# Tuning a minibinder against a ClpS domain protein

The starting design is a helical minibinder of 66 residues that rests two helices against its target, the adaptor protein ClpS core domain-containing protein from a Flavobacteriales bacterium.

Target sequence: MEYTPEFSSHKNKTNIKTKSLILLNDNFNDFDYVIDCLVLVCNLTPLQSEQLAYITHYKGKSIIKSGSFLDMINLKKDLTIYGLKLEIQ

Starting design: QNNNSMSAEEQFEELAERFEEAEEEGGDGFDEILEAVAKLAEEEEDPFLRFKIAELIEEIREDLSQ

Backbone model:
């Protein structure tokens, strides 16, 4: 099952389109490395990052951030440079 | 319309914001935005910015195909 951060629900006014940045499971990166990347790049807490890494491992993917498309592109670029696999939806 | 003093990164950010606004407003002007983004891609040599530009191009093309 996919984990969805609760802060991304309905905030808003009607017209802001929110995108989700989704981390995909990979077989190349150590668990602790993935956690460290999420803390460094996404400014998540270590606890949040560990939970998301677990969800990604067990469910194949998890939503790690939501926000504007520009912000999601910037995060996807940075995390891809660190070797992680991501999608924006 | 053109601010030749803007950096390539600032130009990318403006185009991404124009795309987001166009999506929110019901999807008009995507062809013009795509053309501007493609011109930026042709001129830009920084591989990190080119990665982001390619991502934006893919998203615009997906919306155009709907």
């Amino acid at each position: 099952m996919e984990y969805t951060p609760e802060f991304s629900s309905h905030k808003n006014k009607t017209n802001i389109k929110t995108k989700s940045l989704i981390l995909l499971n990979d077989n190349f990166n150590d668990f602790d490395y993935v956690i460290d990347c999420l803390v460094l790049v996404c400014n998540l807490t270590p606890l949040q990052s560990e939970q998301l890494a677990y969800i990604t491992h067990y469910k194949g993917k998890s939503i790690i951030k939501s926000g504007s498309f520009l912000d999601m592109i910037n995060l996807k670029k940075d995390l891809t440079i660190y070797g992680l696999k991501l999608e924006i939806q | 319309q053109n601010n030749n003093s803007m950096s390539a990164e600032e130009q990318f950010e403006e185009l991404a914001e124009r795309f987001e606004e166009a999506e929110e407003e019901g999807g008009d002007g995507f062809d013009e935005i795509l053309e501007a983004v493609a011109k930026l891609a042709e001129e830009e040599e920084d591989p990190f910015l080119r990665f982001k530009i390619a991502e934006l191009i893919e998203e615009i093309r997906e919306d155009l195909s709907q």

Binder helix 1 covers the target's hydrophobic Phe69, Leu70 and Ile73, and extends glutamates toward target Asn15, Ile16, Lys17 and Lys19. Binder helix 3 lies along the target helix running from Phe69 to Ile81.

All structures and outcomes here are computed rather than measured, with each effect judged by comparing predicted interfaces. Each round alters the best design so far, called the template.

## Round 1: Lys52Ala

Problem: Binder Lys52, in helix 3, lies against target Ile73, Asn74 and Lys77 and hydrogen-bonds to Asn74. Is Lys52Ala a good or bad idea for binding?

Solution: A bad idea; predicted binding drops. No reliable pose emerges, plausibly because alanine offers neither lysine's reach nor its hydrogen bond.

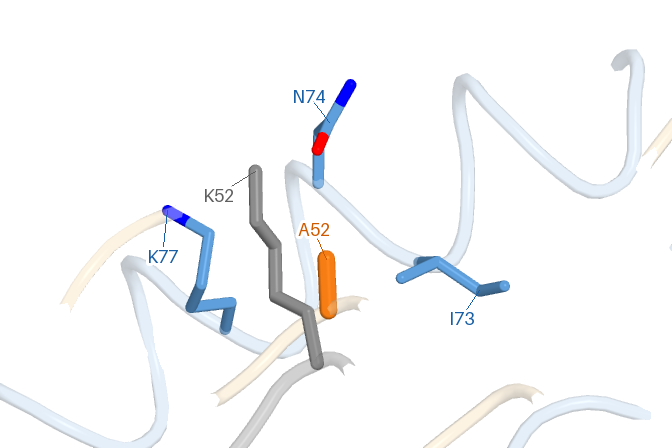
Lys52Ala beside target Ile73, Asn74 and Lys77, with the old side chain gray, the new one orange and target residues blue. These views use one predicted model apiece and draw its polar contacts as dashes; some don't hold up in repeat predictions, and the text doesn't count them.

## Round 2: Phe12Leu + Glu59Ala

Problem: Binder Phe12, in helix 1, contacts target Leu70 and Ile73, while binder Glu59, in helix 3, contacts target Phe69. If both were substituted, would binding suffer?

Solution: Yes, binding is expected to suffer, and the binder's placement becomes uncertain. Smaller side chains may cover the hydrophobic patch less well, but neither substitution can be singled out.

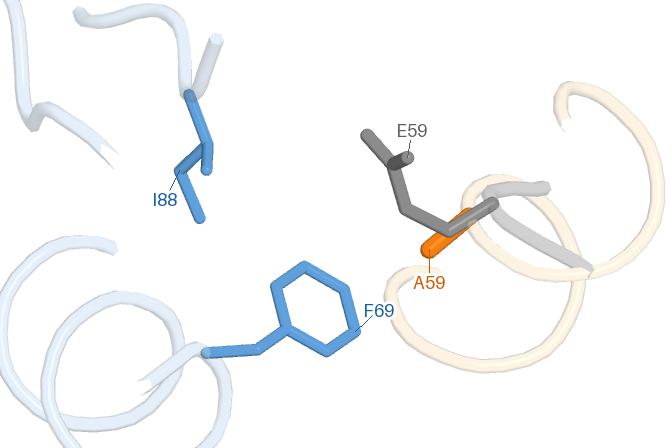
Glu59Ala near target Phe69 and Ile88, with the variant overlaid on the template's pose.

## Round 3: Ala16Val

Problem: Binder Ala16, in helix 1, only grazes target Leu70. Does Ala16Val strengthen binding?

Solution: Yes, it greatly strengthens predicted binding, and the variant becomes the template. Valine settles against Leu70, its extra methyl groups probably filling space that alanine leaves empty. The gain comes although binder Glu20 loses its packing against target Phe69, as does binder Glu24 against target Asn15 and Ile16.

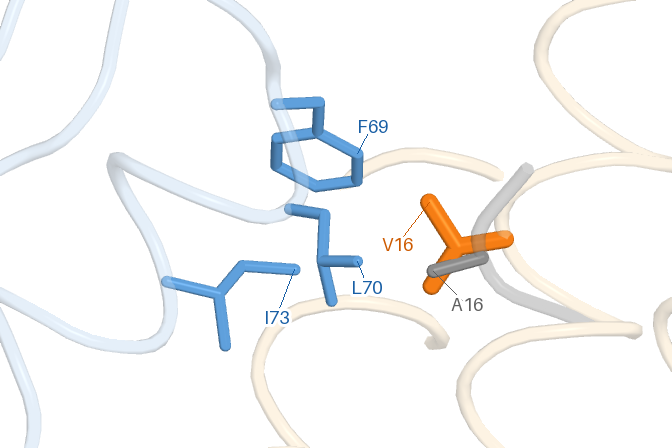
Ala16Val with target Phe69, Leu70 and Ile73.

## Round 4: Lys52Arg

Problem: Binder Lys52 still meets target Ile73, Asn74 and Lys77. Describe how the Lys52Arg variant binds compared with the template.

Solution: It is predicted to bind far more weakly. Arginine keeps the positive charge, the same neighbours and a hydrogen bond to Asn74, so the contacts do not explain the loss.

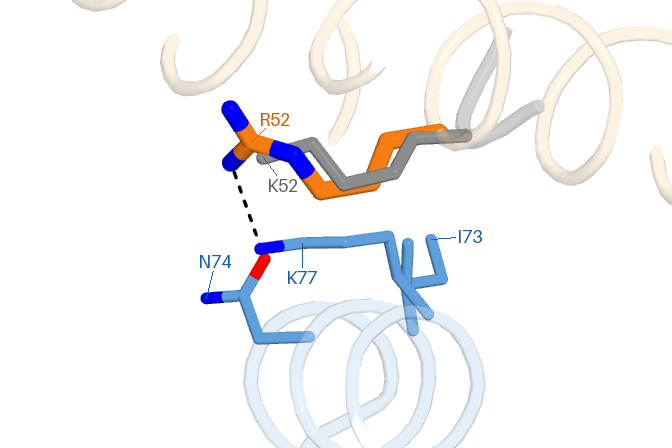
Lys52Arg with target Ile73, Asn74 and Lys77.

## Round 5: Phe19Ile + Leu56Phe

Problem: Binder Phe19, in helix 1, and Leu56, in helix 3, both press against target Phe69. Does Phe19Ile + Leu56Phe bring about stronger binding?

Solution: No, modelled binding weakens sharply, with no dependable pose. Moving the aromatic ring between helices may spoil the fit around Phe69, though either substitution could be responsible.

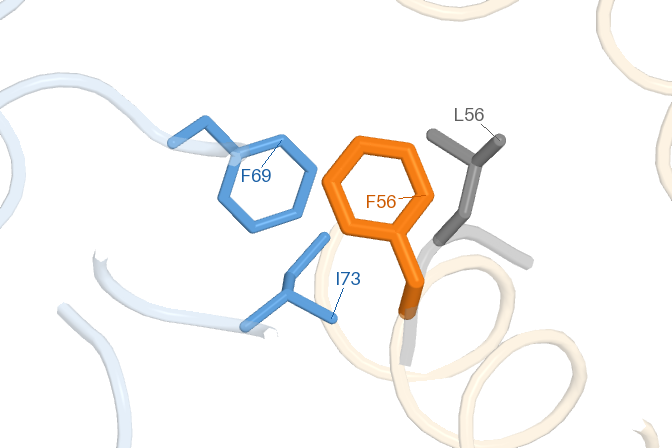
Leu56Phe near target Phe69 and Ile73, overlaid on the template's pose.

## Round 6: Phe19Gln

Problem: Binder Phe19 gives target Phe69 an aromatic partner. Is binding lower or higher after Phe19Gln alone?

Solution: Much lower, the prediction says, and the complex is poorly defined. A polar amide is probably a poor replacement for a broad nonpolar ring here.

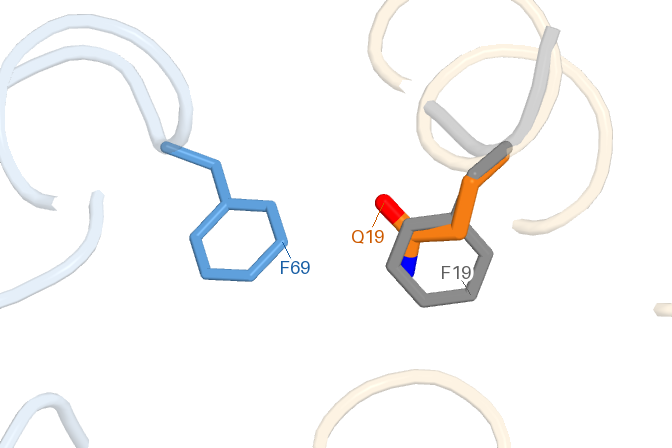
Phe19Gln near target Phe69, overlaid on the template's pose.

## Round 7: Glu20Asn + Phe48Met

Problem: Binder Glu20, in helix 1, hydrogen-bonds to the backbone of target Phe69. Binder Phe48, in helix 3, leans on target Lys77 and Ile81. Is substituting both a good or bad idea?

Solution: Neither, really. Predicted binding holds steady, and the template stays. Methionine keeps both of Phe48's partners, while the shorter asparagine only brushes Phe69. Binder Val16 gains contact with target Phe69, and binder Glu24 hydrogen-bonds to the backbone of target Lys17, which may compensate.

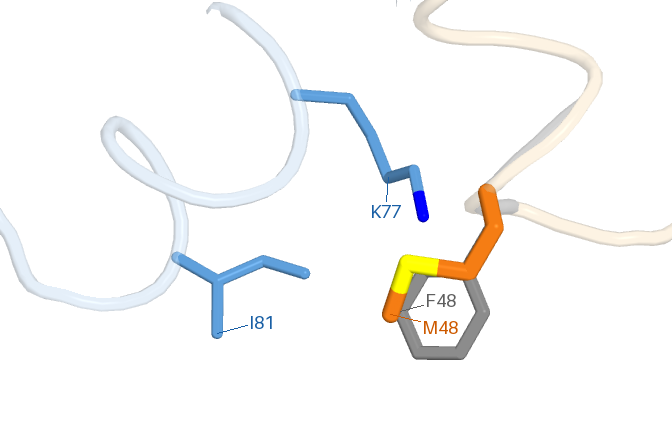
Phe48Met with target Lys77 and Ile81, the template overlaid on the variant's pose.

## Round 8: Leu56Gly + Glu59Arg

Problem: Binder Leu56 and Glu59 both touch target Phe69, and in this template Glu59 forms a salt bridge with target Lys19. Would binding suffer with Leu56Gly + Glu59Arg?

Solution: Yes, predicted binding suffers badly, leaving no trustworthy pose. Glycine removes a side chain and tends to loosen helices, while arginine may repel Lys19. Either or both could matter.

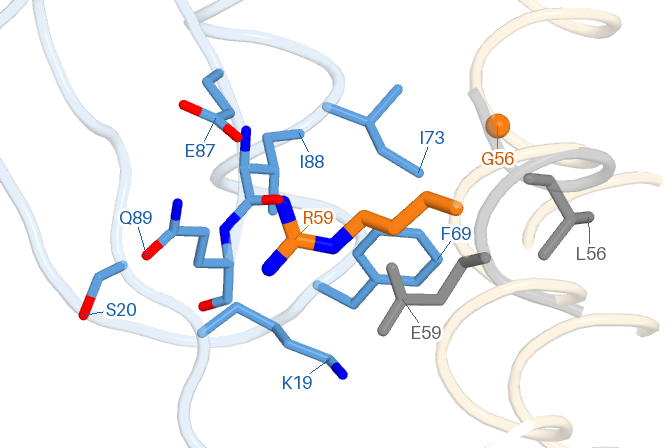
Leu56Gly + Glu59Arg overlaid on the template's pose, near target residues including Lys19, Phe69 and Ile73.

## Round 9: Phe19Pro

Problem: Binder Phe19 reaches target Phe69 from within helix 1. Does Phe19Pro strengthen binding?

Solution: No, computed binding gets much weaker, and the binder cannot be placed reliably. As with glutamine, the missing aromatic ring is a likely cause, and proline may also kink the helix.

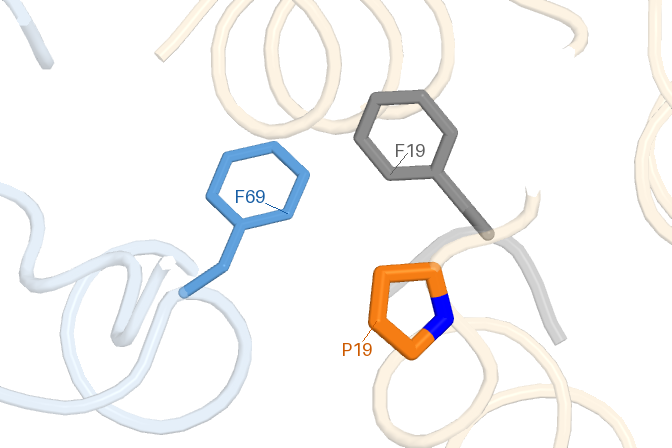
Phe19Pro near target Phe69, overlaid on the template's pose.

## Round 10: Glu55Trp

Problem: Binder Glu55, in helix 3, lies against target Lys76 and forms a salt bridge with it. How does the Glu55Trp variant compare with the template?

Solution: It is expected to bind far more weakly, and its pose is unresolved. Tryptophan cannot supply the negative charge, and its bulk may crowd the site.

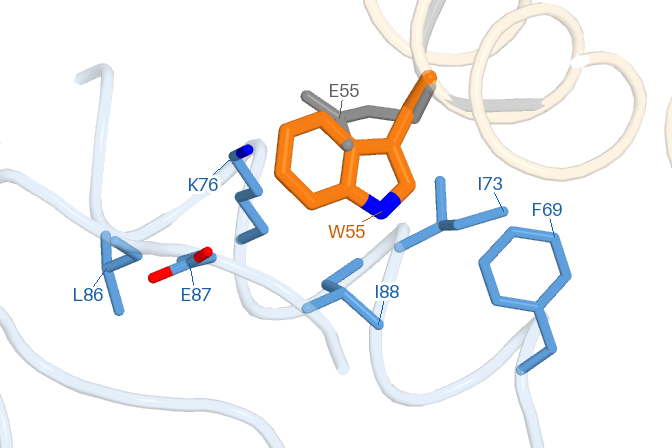
Glu55Trp overlaid on the template's pose, near target residues including Phe69, Ile73 and Lys76.

## Round 11: Glu24Ala

Problem: Binder Glu24, in helix 1, now makes only glancing contact with target Asn15. Does Glu24Ala bring about stronger binding?

Solution: Yes, much stronger binding is predicted, and this becomes the template. Alanine nestles against target Asn15 and Ile16. Binder Glu20 regains its packing against target Phe69, while binder Leu56 loses its own. A small, uncharged, helix-favoring residue probably lets the target loop sit closer.

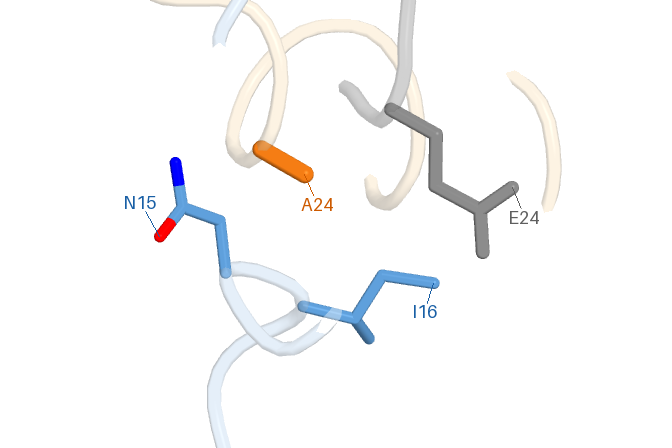
Glu24Ala with target Asn15 and Ile16.

## Round 12: Glu21Ile + Glu59Ala

Problem: Binder Glu21, in helix 1, has no lasting target contact. Binder Glu59 pairs with target Lys19 and touches target Phe69. Is binding lower or higher after both substitutions?

Solution: Higher in the prediction, so both enter the template. Isoleucine skims target Ile16, alanine keeps the Phe69 contact without the salt bridge, and binder Val16 now reaches Phe69 too. Neither substitution earns the credit alone. Glu59Ala's presence here casts suspicion on Phe12Leu in round 2, although the templates differ.

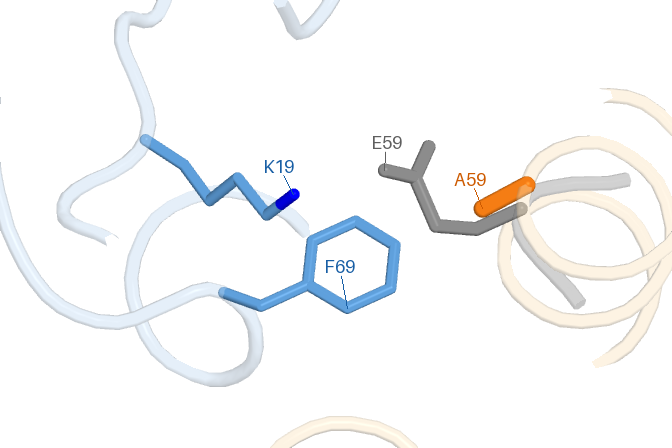
Glu59Ala with target Lys19 and Phe69.

## Round 13: Glu45Thr

Problem: Binder Glu45 sits in a loop without a regular target partner. Glu45Thr: good idea or bad idea?

Solution: Neither; computed binding holds steady, and the template stays. Threonine also fails to engage the target, which likely explains the indifference.

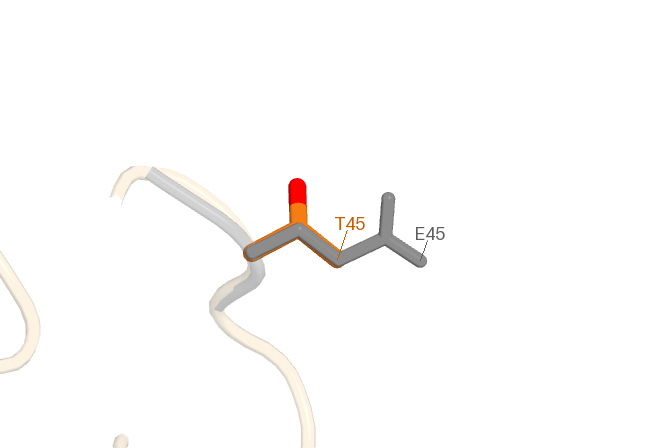
Glu45Thr, with no target residue near enough to draw.

## Round 14: Glu23Tyr

Problem: Binder Glu23, in helix 1, rests on target Lys17 and forms a salt bridge with target Lys19. If Glu23Tyr were made, would binding suffer?

Solution: Yes, modelled binding suffers severely, and no convincing pose remains. The two lysines probably favor a negative partner over a bulky neutral ring.

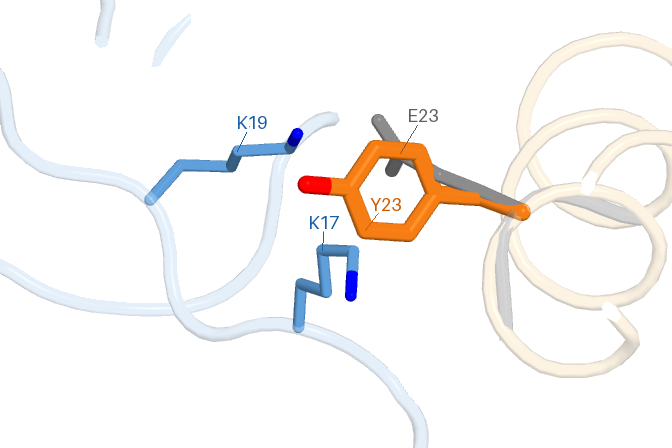
Glu23Tyr near target Lys17 and Lys19, overlaid on the template's pose.

## Round 15: Glu17Arg

Problem: Binder Glu17, in helix 1, makes no consistent contact with the target. Does Glu17Arg strengthen binding?

Solution: No, predicted binding stays about the same, and the substitution is not kept. Arginine finds no partner either, so the reversed charge seems too distant to matter.

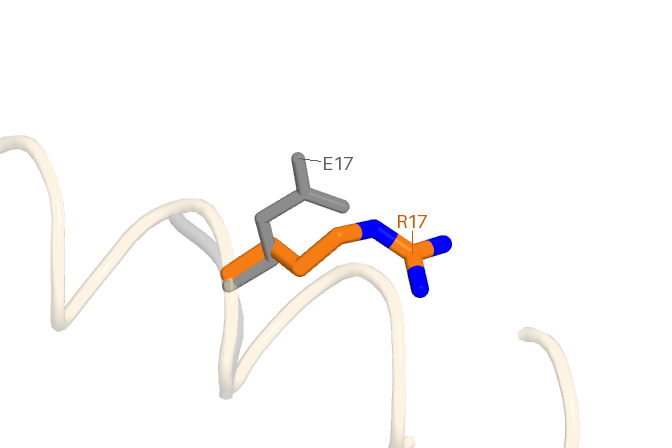
Glu17Arg, with no target residue near enough to draw.

## Round 16: Gln11Lys + Lys52Ser

Problem: Binder Gln11, in helix 1, lacks a stable target contact, whereas binder Lys52 spans target Ile73, Asn74 and Lys77. Describe how this variant binds relative to the template.

Solution: It is predicted to bind more weakly. The new Lys11 stays unengaged, while serine loses the Asn74 hydrogen bond and scarcely reaches the three target residues. That points toward Lys52Ser, without isolating it.

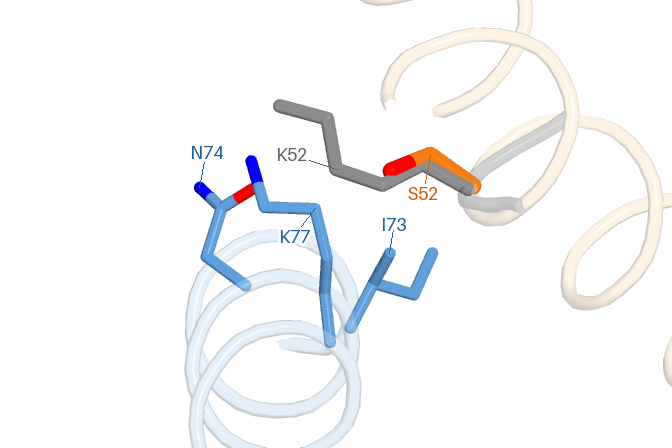
Lys52Ser with target Ile73, Asn74 and Lys77.

## Round 17: Glu58Lys + Ser65Ala

Problem: Binder Glu58 and Ser65, both in helix 3, have no persistent target partners. Does Glu58Lys + Ser65Ala bring about stronger binding?

Solution: No; expected binding roughly matches the template, which is retained. Alanine remains off the interface. The new lysine comes near the like charge of target Lys76, with no evident net cost.

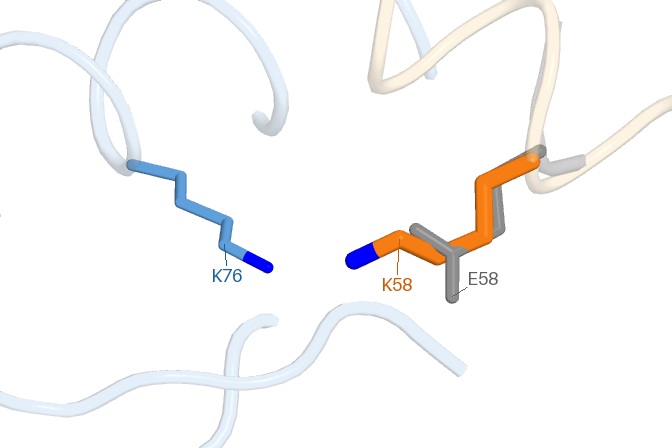
Glu58Lys with target Lys76.

## Round 18: Lys52Ser

Problem: Binder Lys52 lies across target Ile73, Asn74 and Lys77, hydrogen-bonding to Asn74. Is binding lower or higher after Lys52Ser alone?

Solution: Predicted binding is lower. Serine only brushes Ile73 and Lys77 and loses Asn74, presumably because it is too short. This substitution is enough to account for a drop like that in round 16.

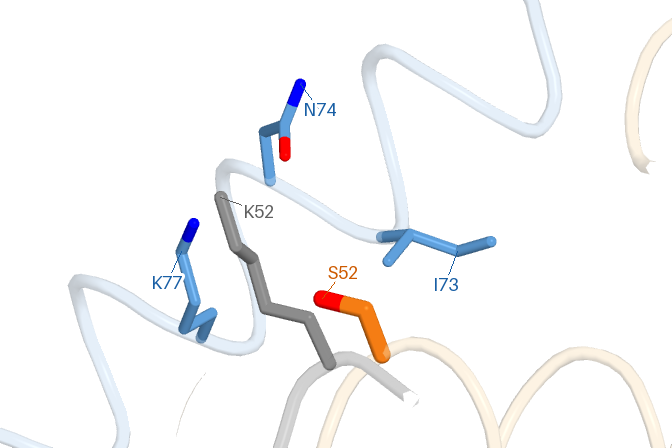
Lys52Ser beside target Ile73, Asn74 and Lys77.

## The resulting design

The best design is the template from round 12, carrying Ala16Val + Glu21Ile + Glu24Ala + Glu59Ala. Its interface is confidently modelled, and it is predicted to bind far better than the start.

Final sequence: QNNNSMSAEEQFEELVERFEIAEAEGGDGFDEILEAVAKLAEEEEDPFLRFKIAELIEAIREDLSQ

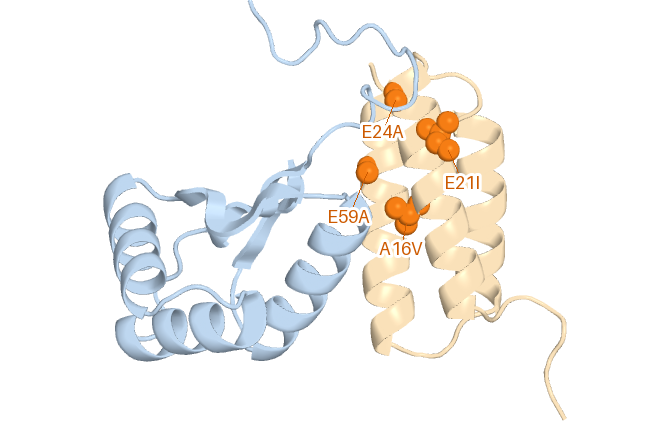
The whole final complex, with the target pale blue, the binder pale orange and the substituted side chains as orange spheres.

## What this target wants

The predictions favor a close hydrophobic cover over target Phe69, Leu70 and Ile73, built from binder Phe12, Val16 and Phe19. Binder Glu13 and Glu20 add packing, with Glu20 also hydrogen-bonding to the Phe69 backbone. Beside the target's Asn15 and Ile16 loop, a small alanine is favored at binder position 24.

Along helix 3, binder Phe48 and Phe51 together cover target Lys76, Lys77, Thr80 and Ile81, and methionine appears acceptable at 48. The predictions also favor glutamate at binder positions 23 and 55, facing target Lys19 and Lys76, and specifically lysine at 52. Binder Ile21 and Ala59 are supported only as a pair, while the substitutions tried at binder positions 17, 45, 58 and 65 change little.

On these predictions, avoid removing the aromatic ring at binder position 19, replacing Lys52 with a short residue or even arginine, and trading Glu23 or Glu55 for bulky aromatics.